An S1 motif domain-containing protein from Halobacteroidaceae posed a mixed chemical problem. The site consisted largely of β-strands, with backbone groups available for hydrogen bonding and hydrophobic side chains lying among lysines and acidic loop residues. A binder, here a nanobody, had to cover the nonpolar surface while leaving the polar groups either paired or in contact with water.

Target sequence: MVEAGDVLEGIVLEVKEKTAVIKFGNKAIEAKVLVDLKVGERVKVKVKGFYNGQLVLKVLKRKDDSGLIDFRV

Starting nanobody: QVQLQESGGGLVQAGGSLRLSCAASGGTISNYAMAWFRQAPGKAREFAAGISRSGGITDYEDSVKGRFTISRDNAKNTMYLQMNSLKPEDTAVYYCAAEEQIITTGGFYPGIFKYWGKGTQVTVSS

Backbone model:
Amino acid sequence: MVEAGDVLEGIVLEVKEKTAVIKFGNKAIEAKVLVDLKVGERVKVKVKGFYNGQLVLKVLKRKDDSGLIDFRV
Amino acid sequence: QVQLQESGGGLVQAGGSLRLSCAASGGTISNYAMAWFRQAPGKAREFAAGISRSGGITDYEDSVKGRFTISRDNAKNTMYLQMNSLKPEDTAVYYCAAEEQIITTGGFYPGIFKYWGKGTQVTVSS
């Protein structure tokens, strides 16, 4: 169970026309995106909350691989 | 703080076209997903169209698909809504909205978006 403010790390498994399949831990979800994702991309997200019972995530900024930084704080 | 201002609304006959603009200041829209919402008289504000930062991903409410086209020009710091084949049911105040990059298992609701314009009236007469 996730709550608003939680930070999750996922990996993009598929990118479709208007949705993406993103794996968070052992669970994959298919979600609508207004963000340009690529297959294989690692993303950190913050749970914005639930709106009409549906999960909304905000993608957090990240540094590139040469300087990976914990951005949960 | 990005500030948003809509323009291009007005009175048009059914079957006609309008192009709305949403100009941004105080920040660049290139960092934001953007959307148009509309509020008809006596109804809740509802999603009409959305667009990713690059413009590569768009989404539309079913009632406007094929008639409305959302676009953006990040160099001009402006988002657009081309509205064709307008119907009286499209009569509403149209709002532009912006938010950081969004992923959702459901729809796009007003509470998701942080930045808003003040709206522009579109009236479609029969």
């Amino acid at each position: 169970m996730v709550e608003a403010g939680d930070v999750l790390e996922g990996i993009v498994l598929e990118v479709k026309e208007k949705t993406a399949v993103i794996k968070f831990g052992n669970k994959a979800i298919e979600a609508k995106v207004l963000v340009d994702l690529k297959v294989g991309e690692r993303v950190k997200v913050k749970v914005k909350g639930f709106y009409n019972g549906q999960l909304v995530l905000k993608v957090l900024k990240r540094k590139d691989d040469s300087g990976l930084i914990d951005f949960r704080v | 703080q990005v500030q948003l201002q809509e323009s291009g609304g007005g009175l048009v006959q059914a079957g006609g076209s309008l192009r709305l603009s949403c100009a941004a200041s105080g920040g660049t829209i290139s960092n934001y997903a953007m959307a148009w919402f509309r509020q008809a008289p006596g109804k809740a504000r509802e999603f009409a169209a959305g667009i990713s930062r690059s413009g590569g991903i768009t989404d539309y409410e079913d009632s406007v698909k094929g008639r409305f086209t959302i676009s953006r020009d990040n160099a001009k710091n402006t988002m657009y809504l081309q509205m064709n084949s307008l119907k009286p049911e499209d009569t509403a105040v149209y709002y532009c909205a912006a938010e950081e990059q969004i992923i959702t298992t459901g729809g796009f609701y007003p509470g998701i978006f942080k930045y808003w314009g003040k709206g522009t009236q579109v009236t479609v007469s029969s």

Every structure and every effect on binding described here was computed by modelling the interface, and none was measured. Residues are numbered sequentially along each chain, without an antibody numbering scheme. Each variant was made from, and compared with, the template, meaning the best design up to that point.

The first variant, I103V/I112V, shortened two CDR3 isoleucines of the starting nanobody. I103 lay against target I22, V33, V35, L57 and V59 and paired its backbone with that of L57, while I112 rested on target Y51 and V56. The variant underperformed badly in silico and was dropped. The model could not place it reliably on the target. Looser hydrophobic packing was a plausible cause, but the effects of the two substitutions could not be separated.

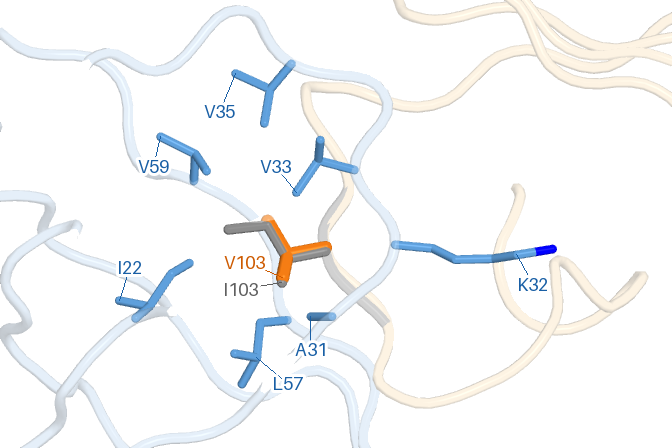
I103V beside target I22, A31, K32, V33, V35, L57 and V59, with the old side chain gray, the new one orange and target residues blue. Here and below, any dashes link polar atoms that lie close in one sampled model; the description keeps to bonds found in a majority of the models.

S52K/G106Q enlarged two small residues. In CDR2, S52 touched target L34 and hydrogen-bonded to D36, whereas G106 in CDR3 only grazed target K32 and Q54. The pair was predicted to impair binding severely and was not kept. No dependable binding geometry emerged. Either longer side chain might have crowded the interface, even though lysine could in principle pair with an aspartate.

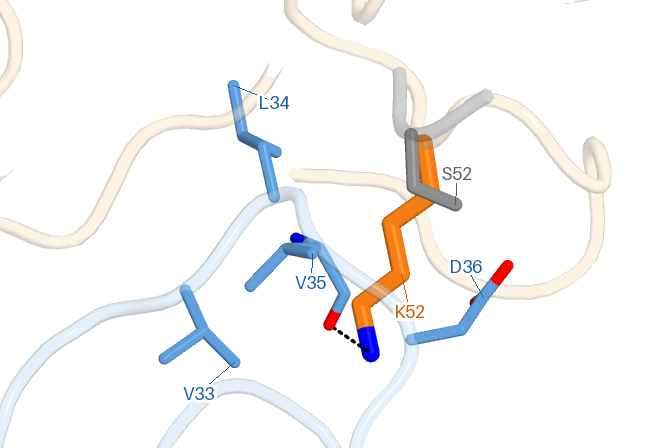
S52K with target V33, L34, V35 and D36.

I112L moved the branch point of the CDR3 side chain that lay on target Y51 and V56. The modelled interface deteriorated sharply, so isoleucine stayed. Leucine still reached both residues and added a backbone hydrogen bond to target K48, but binder I103 lost its packing against target V35, and binder Y109 its contact with target N52. The different shape seemed to disturb the seating of the rest of CDR3.

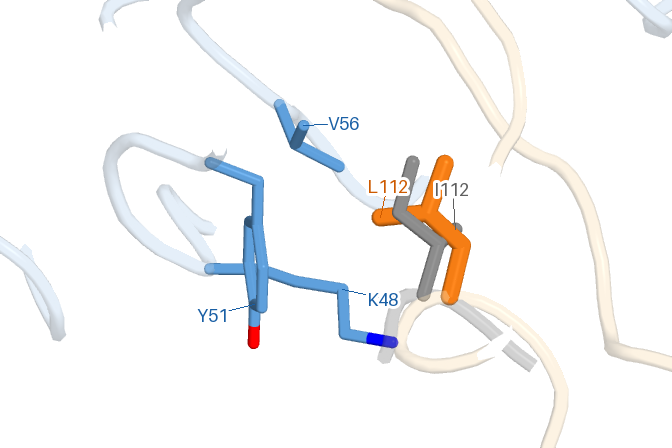
I112L with target K48, Y51 and V56.

T58P replaced a CDR2 threonine that made only marginal contact with target K18. This variant underperformed the template in silico and was set aside. Proline brushed the same lysine just as lightly, so the contacts did not explain the result.

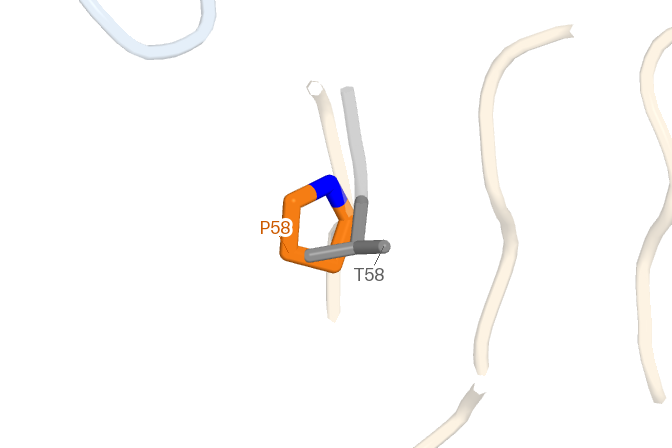
T58P, with no target residue near enough to be drawn.

S54P put proline in place of a CDR2 serine that hydrogen-bonded to target D36. The substitution was predicted to impair binding, and serine was retained. The ring lay against the aspartate without forming the hydrogen bond. Proline has neither a hydroxyl nor a backbone NH to donate, and nonpolar contact was probably a poor exchange beside a carboxylate.

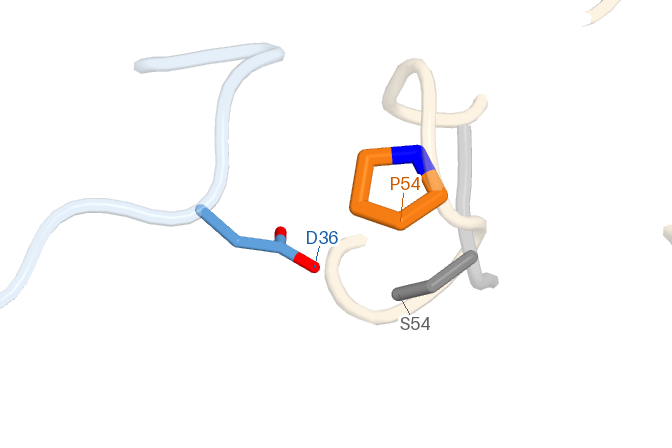
S54P next to target D36.

T104Y introduced an aromatic ring into CDR3. The threonine paired its backbone with target K32, hydrogen-bonded to the backbone of L55 and touched V56. Predicted binding was greatly impaired, and the template was unchanged. The variant had no well-defined position on the target, which suggested that tyrosine was too bulky for a place where the two backbones ran close together.

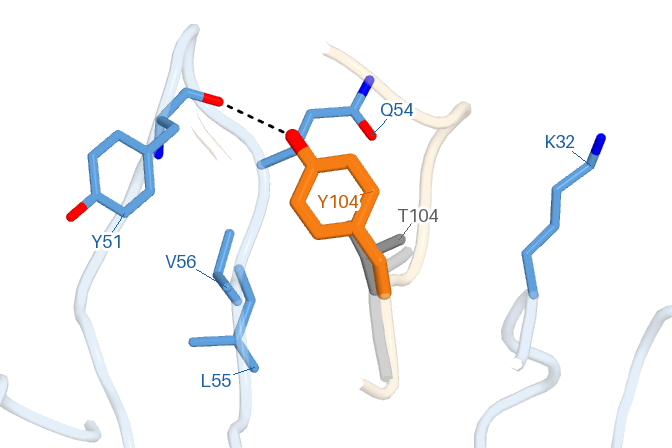
T104Y among target K32, Y51, Q54, L55 and V56.

T104S removed just a methyl group from the same threonine, beside target K32, L55 and V56. The modelled interface improved, and this variant became the template. Serine kept the backbone pairing with target K32 but gave up the contacts with L55 and V56, while binder I102 gained packing against target L34. Taken with the tyrosine result, this suggested a tight position where a smaller side chain let the neighbouring residues settle more favourably.

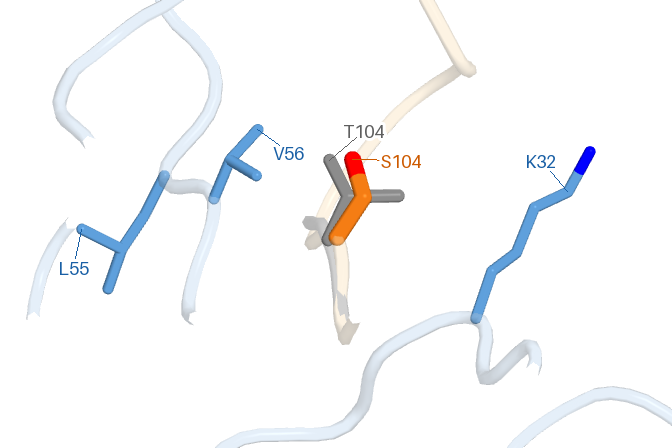
T104S with target K32, L55 and V56.

S54T/E100D combined two conservative substitutions. S54 supplied a hydrogen bond to target D36, and E100 in CDR3 lay along target K58 and formed a salt bridge with it. The variant outperformed the template in silico, and both substitutions were carried forward. T54 preserved the hydrogen bond and added packing against the aspartate, while D100 kept both kinds of contact with the lysine. The added methyl or the shorter, less flexible acid could have helped, but neither was tested alone.

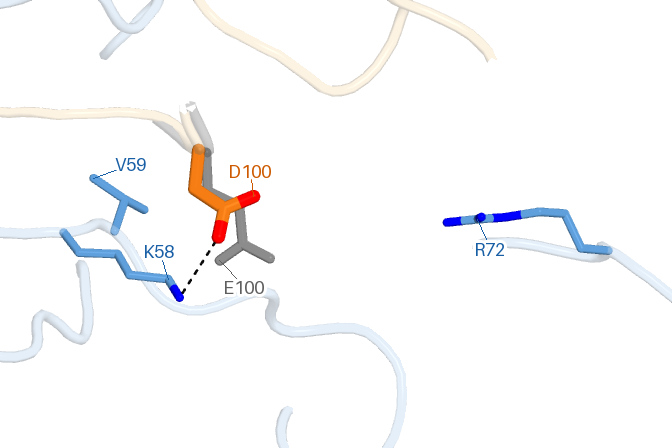
E100D with target K58, V59 and R72.

G106Y placed a large side chain on the CDR3 glycine that skimmed target K32 and Q54. It underperformed by a wide margin in silico and was discarded. No trustworthy arrangement of the complex was obtained. As with the earlier variant containing G106Q, the loop may have lacked room for a side chain or needed a backbone conformation that glycine adopts most easily.

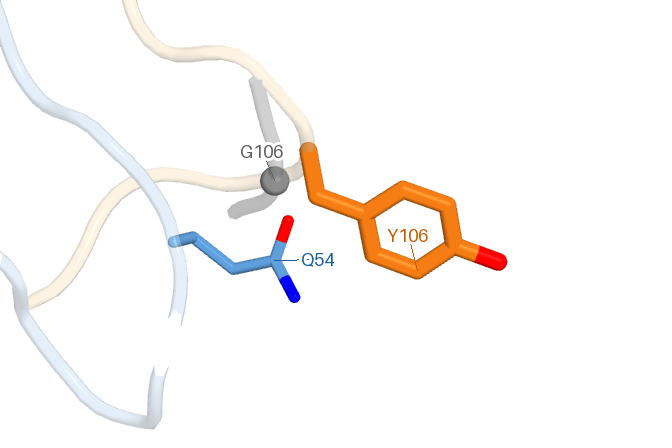
G106Y near target Q54.

F108V exchanged the CDR3 phenylalanine covering target K32 and L34 for a smaller hydrophobic residue. The change was predicted to impair binding strongly, so the ring remained. The model no longer docked the nanobody with confidence. Valine was presumably too short to span the leucine and the aliphatic part of the lysine.

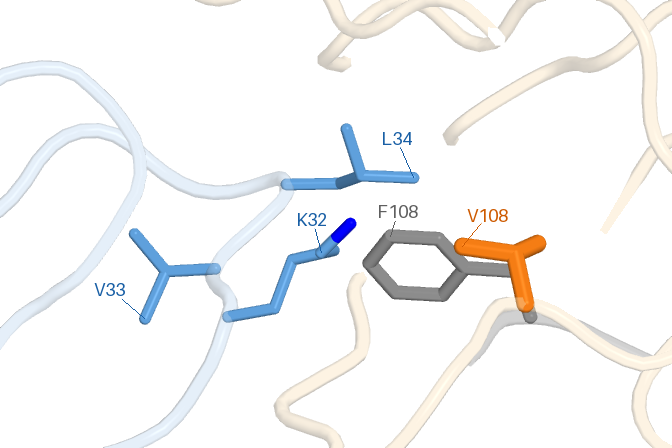
F108V with target K32, V33 and L34.

T58D/Q101M altered CDR2 and CDR3 together. T58 scarcely reached target K18, while Q101 lay against target V35 and V59 and paired with the V59 backbone. The modelled interface deteriorated markedly, and neither substitution was kept. Methionine reproduced the glutamine's contacts, and D58 gained a salt bridge and a backbone hydrogen bond to target K18. However, binder D59 lost its own salt bridge to that lysine, and binder I102 lost its packing against target L34. The new acid may simply have displaced its neighbour, although the decline could not be assigned to either substitution.

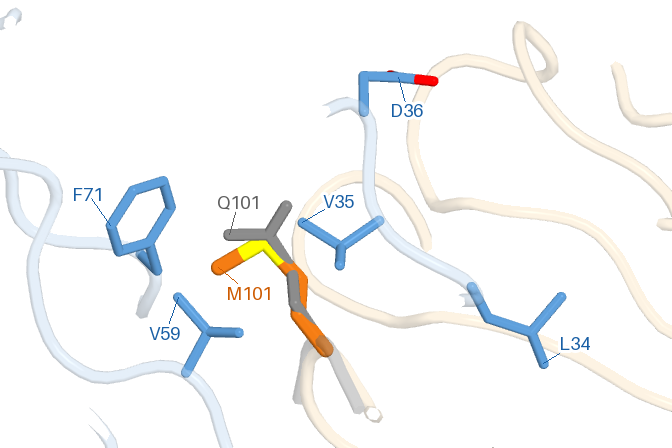
Q101M with target L34, V35, D36, V59 and F71.

E99Q/G111H changed two CDR3 residues, a glutamate that formed a salt bridge with target K48 and a glycine in faint contact with target Y51. In silico the variant fell far below the template, which was retained. Q99 hardly met the lysine. H111 leaned on the tyrosine, but binder I112 lost its contact with that ring and binder Y109 left target N52. Loss of the charge pair, intrusion by histidine, or both could have been responsible.

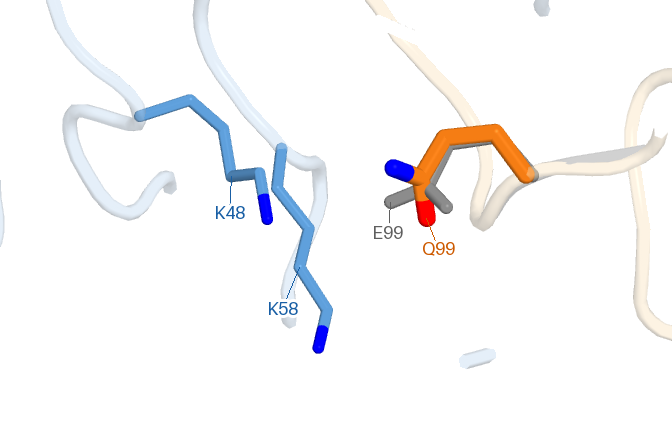
E99Q with target K48 and K58.

Q101E added a negative charge, with little change of shape, to the residue lying on target V35 and V59. It was predicted to improve binding and entered the template. Glutamate kept that packing and the backbone pairing with target V59, and it formed a salt bridge with target R62. This attraction apparently outweighed the cost of approaching the like charge of target D36.

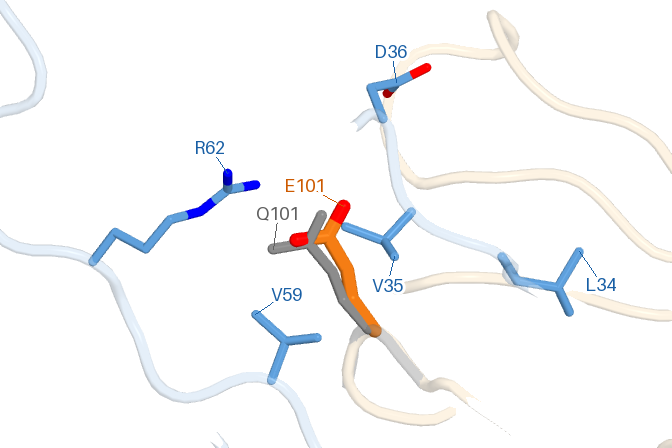
Q101E with target L34, V35, D36, V59 and R62.

F113P replaced a phenylalanine late in CDR3 that had only a glancing contact with target L34. The modelled interface deteriorated, and the substitution was left behind. Proline made no consistent target contact. Binder I57 gained contact with target L34 and binder E101 was no longer close to target D36, but that aspartate also lost its hydrogen bond from binder S52 and its packing with binder T54. These distant changes suggested that the phenylalanine helped to support the binding loops.

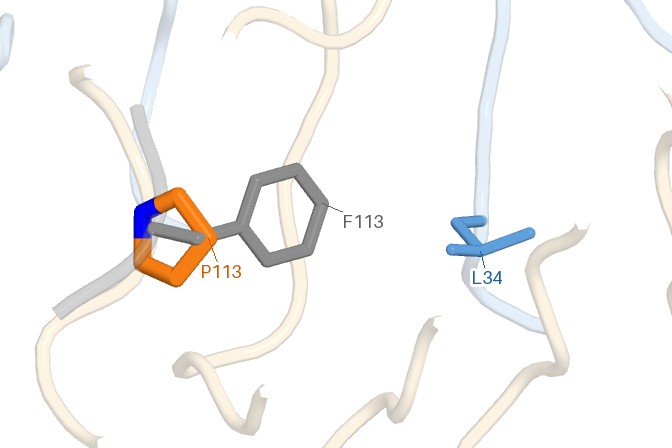
F113P near target L34.

I57T gave a hydroxyl to a CDR2 position where isoleucine, in the current template, rested against target V33 and D36. The variant outperformed in silico and became the new template. Threonine still touched target V33, and it hydrogen-bonded to the V35 backbone and, through both side chain and backbone, to D36. Binder framework residues D62 and K65 gained salt bridges to target K18 and E17, respectively, and binder F108 reached target V33. In exchange, binder S52 and T54 lost packing against target L34 and D36, and binder D59 lost its salt bridge to target K32. Threonine probably suited this boundary between nonpolar and polar surface because it could engage both.

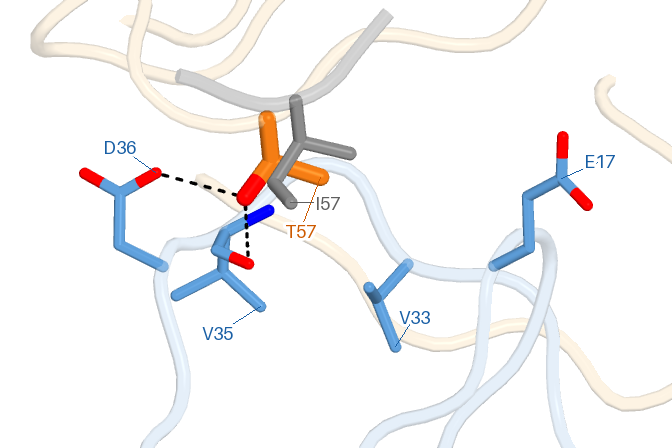
I57T with target E17, V33, V35 and D36.

I102N put an amide in place of the CDR3 isoleucine that met target L34 through both side-chain packing and backbone pairing. A large impairment of binding was predicted, and isoleucine was kept. Asparagine preserved the backbone bond but lost the packing. Binder T105 also gave up its hydrogen bond to target Q54, which instead bonded to the backbone of binder G106, and binder E101 came close to the like charge of target D36. The likeliest reading was that the target leucine needed a nonpolar partner here.

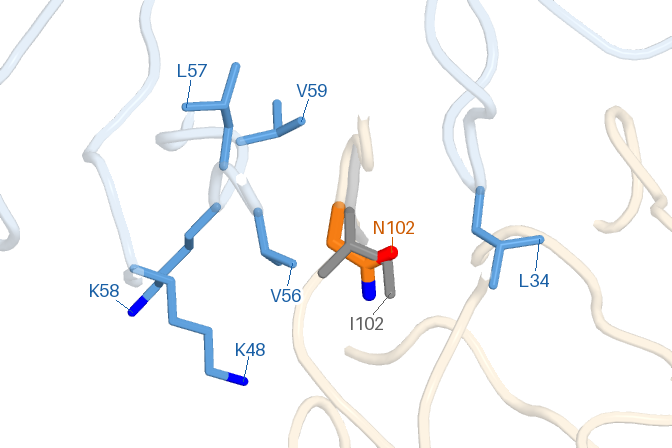
I102N with target L34, K48, V56, L57, K58 and V59.

The best design overall was therefore S54T/I57T/E100D/Q101E/T104S. It far outperformed the starting nanobody in silico, and its interface was predicted with confidence.

Final nanobody: QVQLQESGGGLVQAGGSLRLSCAASGGTISNYAMAWFRQAPGKAREFAAGISRTGGTTDYEDSVKGRFTISRDNAKNTMYLQMNSLKPEDTAVYYCAAEDEIISTGGFYPGIFKYWGKGTQVTVSS

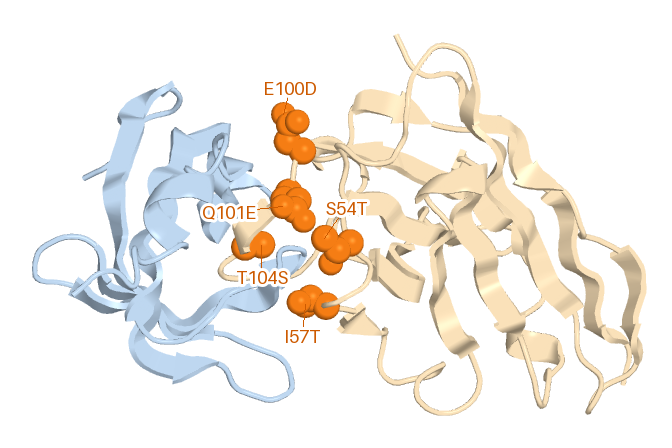
The whole final complex, with the target pale blue, the binder pale orange and the side chains that differ from the start shown as orange spheres.

The predictions favoured a binder whose CDR3 residues 101 to 105 paired with the target backbone at K32, L34, L55, L57 and V59. Around that pairing they favoured well-fitted hydrophobic side chains: I102 and F108 over target L34, I103 against target I22, V33, L57 and V59, and Y109 and I112 on target Y51. Small residues suited the middle of the loop, with serine at 104 and glycine at 106.

At the polar margins, the preferred design set acids at binder positions 99, 100 and 101 opposite target K48, K58 and R62, and small hydroxyl-bearing residues at 52, 54 and 57 around target D36. The predictions argued against bulk at binder 104 or 106, a small side chain at 108, a polar one at 102, leucine at 112, and proline at 54, 58 or 113. They also warned against judging a substitution by its own new contacts, since several variants that gained one locally lost others across the interface.